A binder for this site on a Lachnospiraceae penicillinase repressor has to cover a largely helical surface of leucine, isoleucine and other nonpolar side chains while accommodating the acidic and basic residues among them. The starting binder is a 73-residue minibinder that meets the site with two helices and an N-terminal loop. All structures and binding outcomes described here are computed predictions, not measurements.

Target sequence: MKELHELTKSELEIMKILWQADHDLLLSEILPLIEQKFNKSWKRQTVSTFLSHLIEKGVATSYRKGRYFYYRAIVTEDSYKLNEINNTVNFWCNGSVKNLISALCDQEKLSISQTEKIERILDELDN

Starting binder sequence: PPRPLTEAEKRELLVALADPILAARDITRAFMRRLEEAGKPEPTEAELAELFRQLHGPRQQIIKITLDQADRQ

A model of the two together, with the target as the first chain:
């Protein structure tokens, strides 16, 4: 399976709009949703450019129906997030979610019971 | 002894952990990028302390999510 391209913050914000939609969206529908959800007043051309990059990166698609172009996500939000975790784990932690989380948690004073519970769950994730 | 996680539970747990894990990644990347841009081979103690402070929130979220899962077992 090929890796998905990492998204910029602005690109991810647009993807969140597409993921939350219950139908394929027109550009005219995306603009007000961005302003409503993220308080950003991007111009139409700016959003169109970001959508073109998302299509090039393989996470969204567009199609024409009648006079209008519609946009939708072609990867689910959960699949994108899991791919990003996997890339992070492989790059930093030799493929082990347990190693990543243990490194983050070593600076906390956890009880022996809490540590055992956490390690048991993390072992399950790596298997 | 607690029962094993199902595959659906493992997927749901990883999805729940995604936001704090990726936030921790982004914080660490920004820190490393600032060192590189400054031409520094190593951070100062103050810079490390600030990194660890920034990581506190994601770390607490990860601990809570993981312990909540363990408590359901």
């Amino acid at each position: 399976m090929k890796e998905l391209h990492e998204l910029t913050k602005s690109e991810l914000e647009i993807m969140k709009i597409l993921w939350q939609a219950d139908h394929d969206l027109l550009l005219s529908e995306i603009l007000p949703l961005i302003e409503q959800k993220f308080n950003k007043s991007w111009k139409r051309q700016t959003v169109s450019t970001f959508l073109s990059h998302l299509i090039e990166k393989g996470v969204a698609t567009s199609y024409r129906k009648g006079r209008y172009f519609y946009y939708r996500a072609i990867v689910t939000e959960d699949s994108y997030k899991l791919n990003e975790i996997n890339n992070t784990v492989n790059f930093w932690c030799n493929g082990s979610v347990k190693n990543l989380i243990s490194a983050l948690c070593d600076q906390e004073k956890l009880s022996i019971s809490q540590t055992e519970k956490i390690e048991r769950i993390l072992d399950e994730l790596d298997n | 002894p607690p029962r094993p996680l199902t595959e659906a539970e493992k997927r749901e747990l990883l999805v729940a952990l995604a936001d704090p894990i990726l936030a921790a990644r982004d914080i660490t990347r920004a820190f490393m990028r600032r060192l590189e841009e400054a031409g520094k081979p190593e951070p100062t103690e103050a810079e490390l302390a600030e990194l660890f402070r920034q990581l506190h929130g994601p770390r607490q979220q990860i601990i809570k999510i993981t312990l909540d899962q363990a408590d359901r077992q």

Each design is made from, and compared with, the reference, meaning the best design so far. All changes are in the binder.

Design 1 makes L5->N in the loop, where leucine rests against target E124. The change is predicted to destabilize the complex. No reliable pose emerges, though the loss of nonpolar packing is a plausible cause.

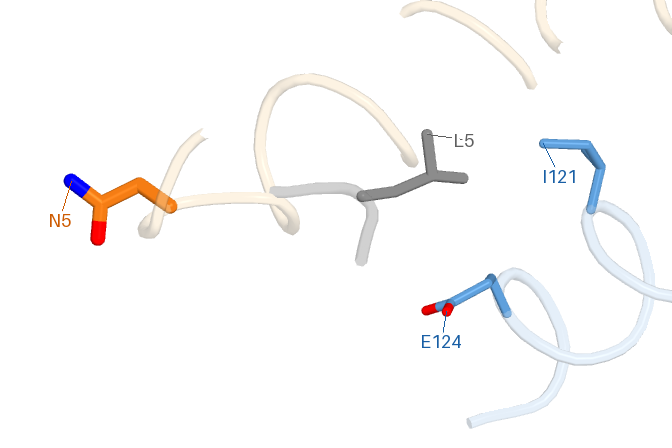
L5->N, laid onto the earlier design's pose, with the old side chain gray, the new one orange and target I121 and E124 blue. Here and below, any dashes link polar atoms that lie close in one sampled model; the description keeps to bonds found in a majority of the models.

Design 2, I62->V, shortens a helix 2 residue that touches target I101. Predicted binding is about the same, and I62 stays. Valine contacts target I101 and L104, so the missing methyl group appears dispensable.

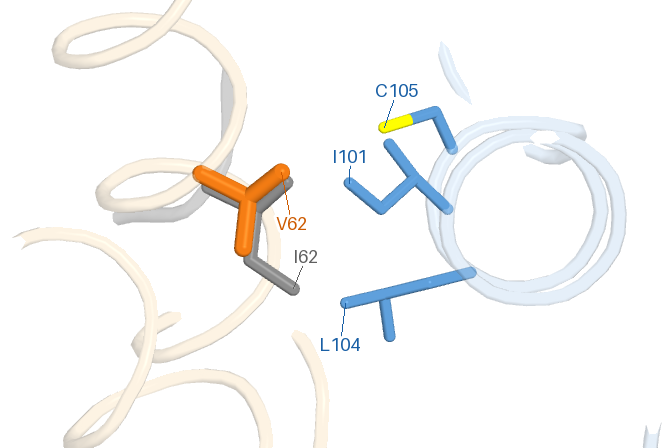
I62->V beside target I101, L104 and C105.

In design 3, R29->W replaces a helix 1 arginine that forms a salt bridge with target E6. The change is expected to be neutral and is not kept. Tryptophan lies against target W92, while E6 loses its bridges to both R29 and R25 of the binder. The new packing may offset the lost charge pairs.

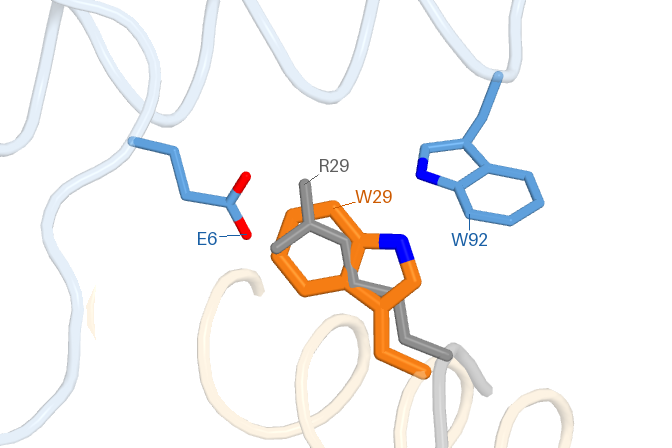
R29->W with target E6 and W92.

Design 4 combines L5->G/L14->A/I63->V. In the reference, L5 touches target E124, L14 meets target L82, V97 and L125, and I63 meets target C105, E108 and L110. Together the changes are expected to hurt. The pose is uncertain; each change removes nonpolar surface, but none can be blamed individually.

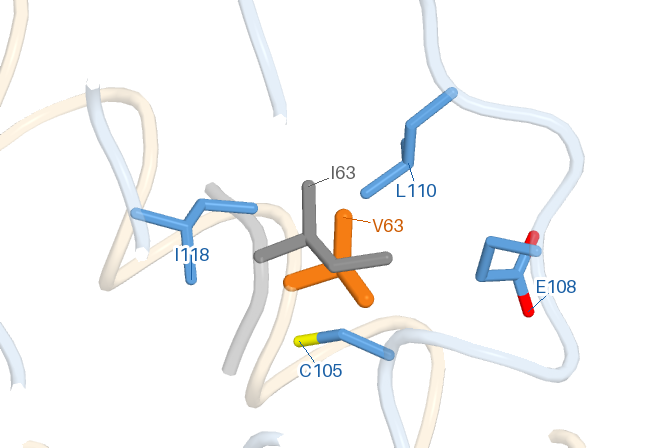
I63->V among target C105, E108, L110 and I118.

Design 5 makes R11->I in helix 1, where arginine leans on target L82. Predicted stability is essentially unchanged, and R11 stays. The new contacts cannot be assigned with confidence, but the charge seems unnecessary.

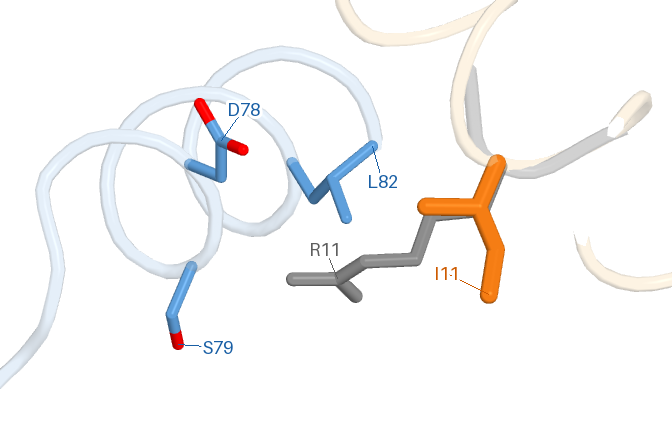
R11->I near target D78, S79 and L82.

Design 6, L22->Y, alters a helix 1 leucine that contacts target E84. It is predicted to destabilize the complex. Without a dependable pose, crowding by the larger ring is only a conjecture.

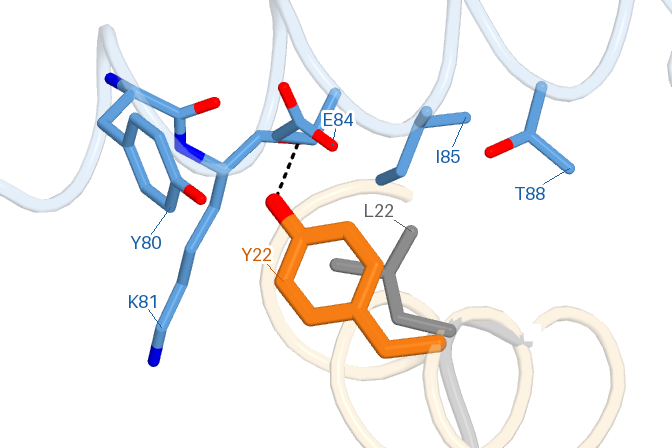
L22->Y with target Y80, K81, E84, I85 and T88.

In design 7, T28->I changes a helix 1 threonine that has no persistent target contact. This is predicted to stabilize the complex, and the design becomes the reference. Binder I28 and R29 now both touch target W92, although binder I21 loses target L100. Replacing a hydroxyl with a longer hydrocarbon branch probably helps cover the indole ring.

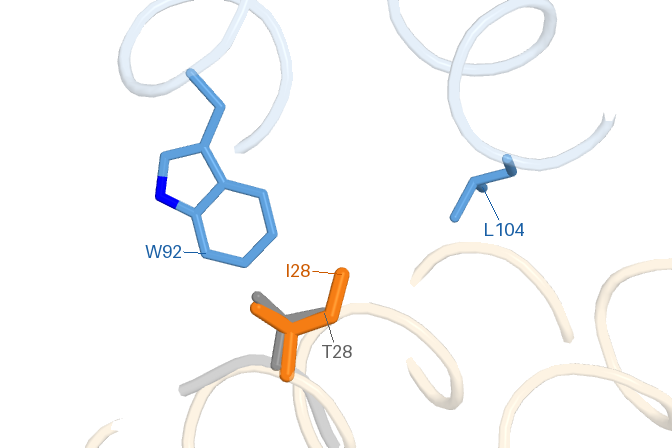
T28->I beside target W92 and L104.

Design 8 makes V15->R in helix 1, where valine sits against target D78 and L82. The change is expected to hurt. No pose is well defined, but a long, charged side chain may fit poorly against L82 despite the neighboring acid.

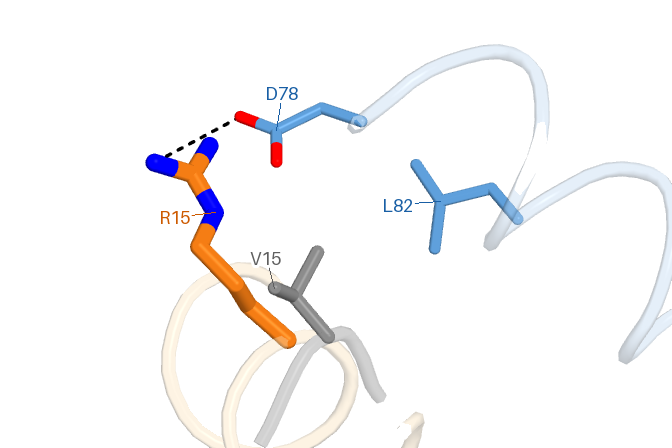
V15->R with target D78 and L82.

Design 9, T66->I, replaces a helix 2 threonine lying against target I118 and I121. It is expected to help and joins I28 in the reference. Isoleucine keeps both contacts and also reaches target I101. This cluster of isoleucines likely suits a hydrocarbon better than a hydroxyl, which is costly to bury without a partner.

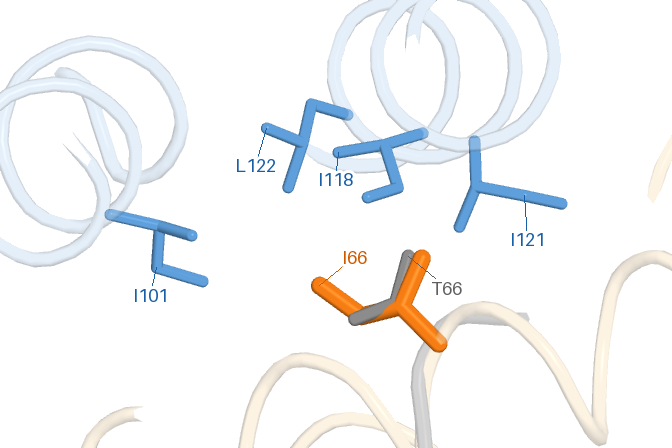
T66->I among target I101, I118, I121 and L122.

Design 10 makes I21->W in helix 1, where isoleucine now touches target I101. The change is predicted to destabilize the complex severely. The binder cannot be placed reliably; the indole is probably too large for the space between the target's helices.

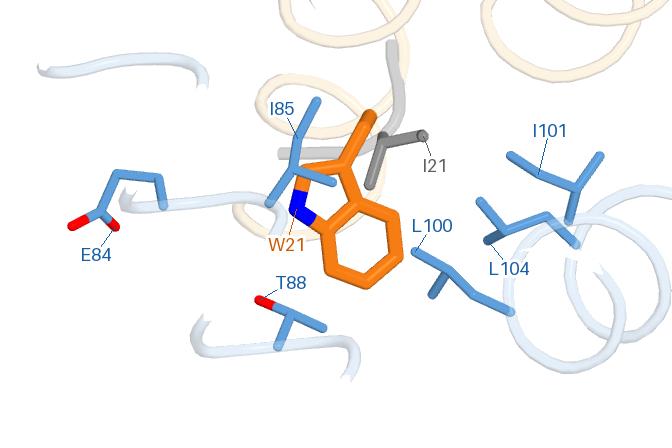
I21->W with target E84, I85, T88, L100, I101 and L104.

In design 11, R59->H replaces a helix 2 arginine that contacts target L104 and C105 and forms a salt bridge with E108. This is expected to hurt. Histidine hydrogen-bonds to target E108 and the L104 backbone, and binder H56 also bonds to E108. However, the E108 salt bridge and C105 contact disappear, as do binder K10's packing against target E124 and binder R25's bridge to target E6. These losses may together outweigh the new bonds.

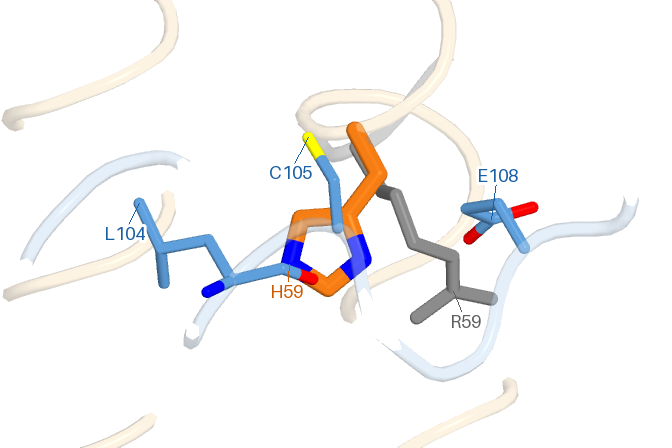
R59->H beside target L104, C105 and E108.

Design 12, R25->N, alters a helix 1 arginine that pairs with target E6 and E84 and touches T88. No appreciable change in binding is predicted, so R25 remains. Asparagine keeps T88 and hydrogen-bonds to target W92, while binder L5 gains target I121, perhaps compensating for the salt bridges.

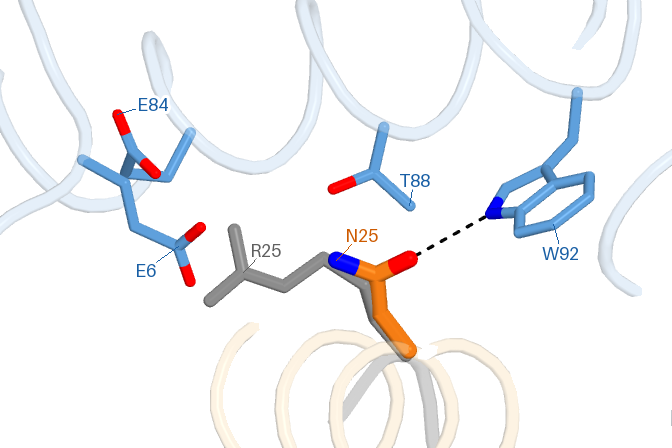
R25->N with target E6, E84, T88 and W92.

Design 13 makes R59->N, again replacing the arginine that meets target L104, C105 and E108. The expected effect is neutral, and the reference stands. The hydrogen bonds match those seen with histidine, but asparagine retains C105, binder K10 and R25 keep their contacts, and binder I63 gains target I118. The salt bridge at position 59 thus seems replaceable when the surrounding contacts survive.

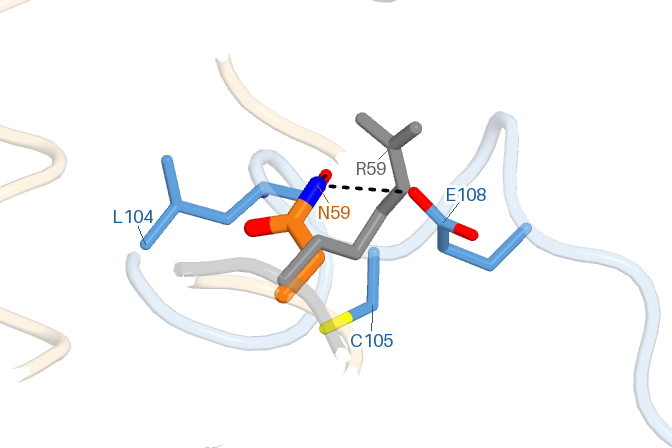
R59->N beside target L104, C105 and E108.

In design 14, K10->R changes a helix 1 lysine that lies against target E124 and L125 and hydrogen-bonds to the E124 backbone. It is predicted to destabilize the complex. Arginine bonds to the L125 backbone instead and leaves E124, and binder L22 loses target I85. Since the charge is conserved, side-chain geometry probably matters here.

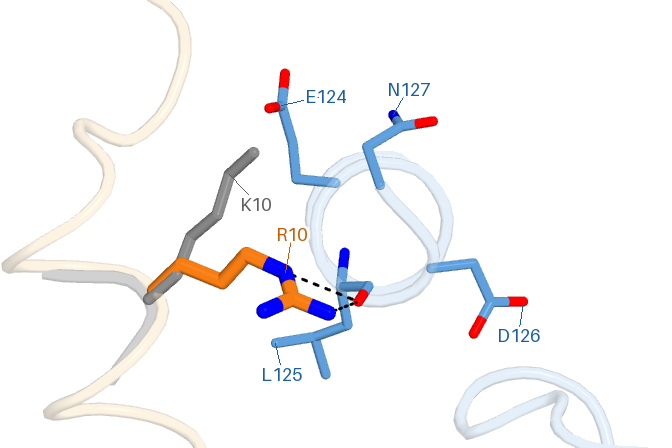
K10->R with target E124, L125, D126 and N127.

Design 15 makes F52->N in helix 2, where phenylalanine only grazes target D106. The change is expected to help and is carried forward. Asparagine merely brushes target Q107. Binder R59 gains target Q107 and a hydrogen bond to the L104 backbone, binder I62 gains target C105, and binder L22 loses target I85. The contacts of position 52 itself do not explain the result, though helix 2 may settle differently.

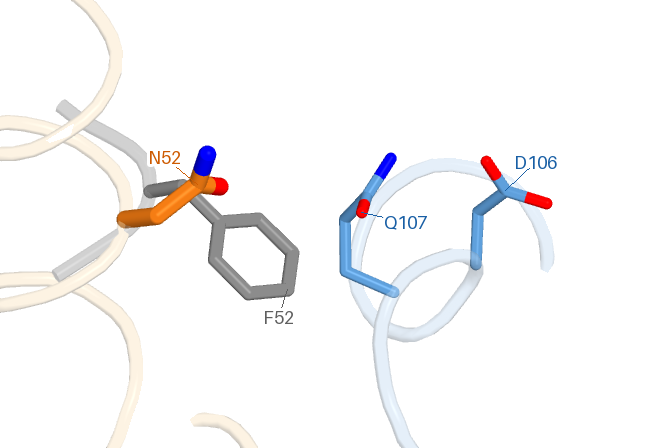
F52->N near target D106 and Q107.

Design 16 combines L14->M/I21->L/R59->P. In the reference, L14 touches target L82, V97 and L125, I21 touches target I101, and R59 engages target L104, C105, Q107 and E108. The combination is predicted to stabilize the complex and becomes the reference. M14 keeps V97 and L125, L21 spans target I85, L100 and I101, and P59 sits against L104, C105 and E108 without arginine's polar bonds. Binder L22 gains target K81 and I85, and binder R29 gains target W92, while binder A18 loses I85 and binder Q60 loses its bond to E108. Better nonpolar packing may be responsible, but no single change can be credited.

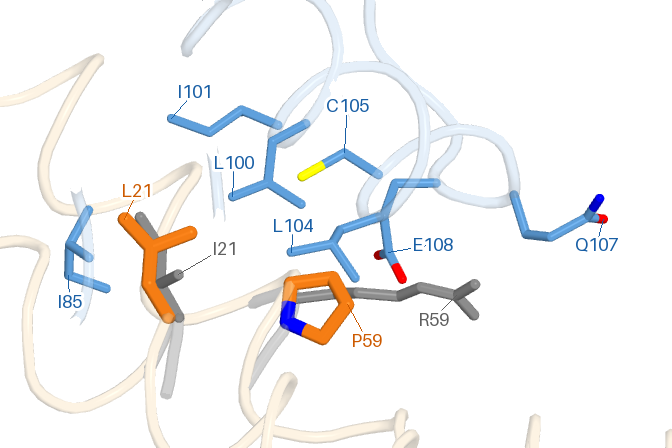
R59->P and I21->L with target I85, L100, I101, L104, C105, Q107 and E108.

Design 16 is the best overall. It carries L14->M/I21->L/T28->I/F52->N/R59->P/T66->I, has a confidently modelled interface, and is predicted to bind far better than the starting binder.

Final binder sequence: PPRPLTEAEKRELMVALADPLLAARDIIRAFMRRLEEAGKPEPTEAELAELNRQLHGPPQQIIKIILDQADRQ

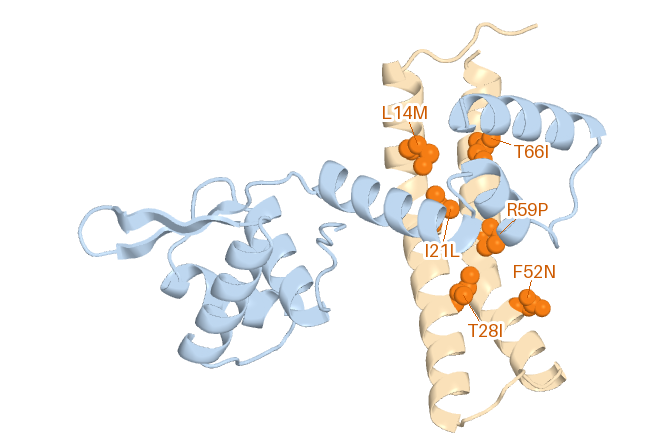
The final complex, with the target pale blue, the binder pale orange and the side chains that differ from the start as orange spheres.

For this target, the predictions favor medium-sized nonpolar side chains along both binder helices. On helix 1, position 14 covers target V97 and L125, position 21 fits among target I85, L100 and I101, and isoleucine at 28 meets target W92. On helix 2, positions 62, 63, 66 and 67 cover target I101, C105, L110, I118 and I121. Isoleucine at 28 and 66 and asparagine at the peripheral position 52 each have individual support, whereas M14, L21 and P59 are supported only as a set.

Around this core, the predictions favor lysine over arginine at binder position 10, beside the target E124 backbone. Binder D19 and D71 retain salt bridges to target K81 and K117, though their importance is untested, and the binder arginines at 11, 25, 29 and 59 each tolerate at least one uncharged replacement. The changes to avoid, by these predictions, are tryptophan at 21 above all, then tyrosine at 22, arginine at 15, asparagine at 5, histidine at 59, and trimming positions 5, 14 and 63 together.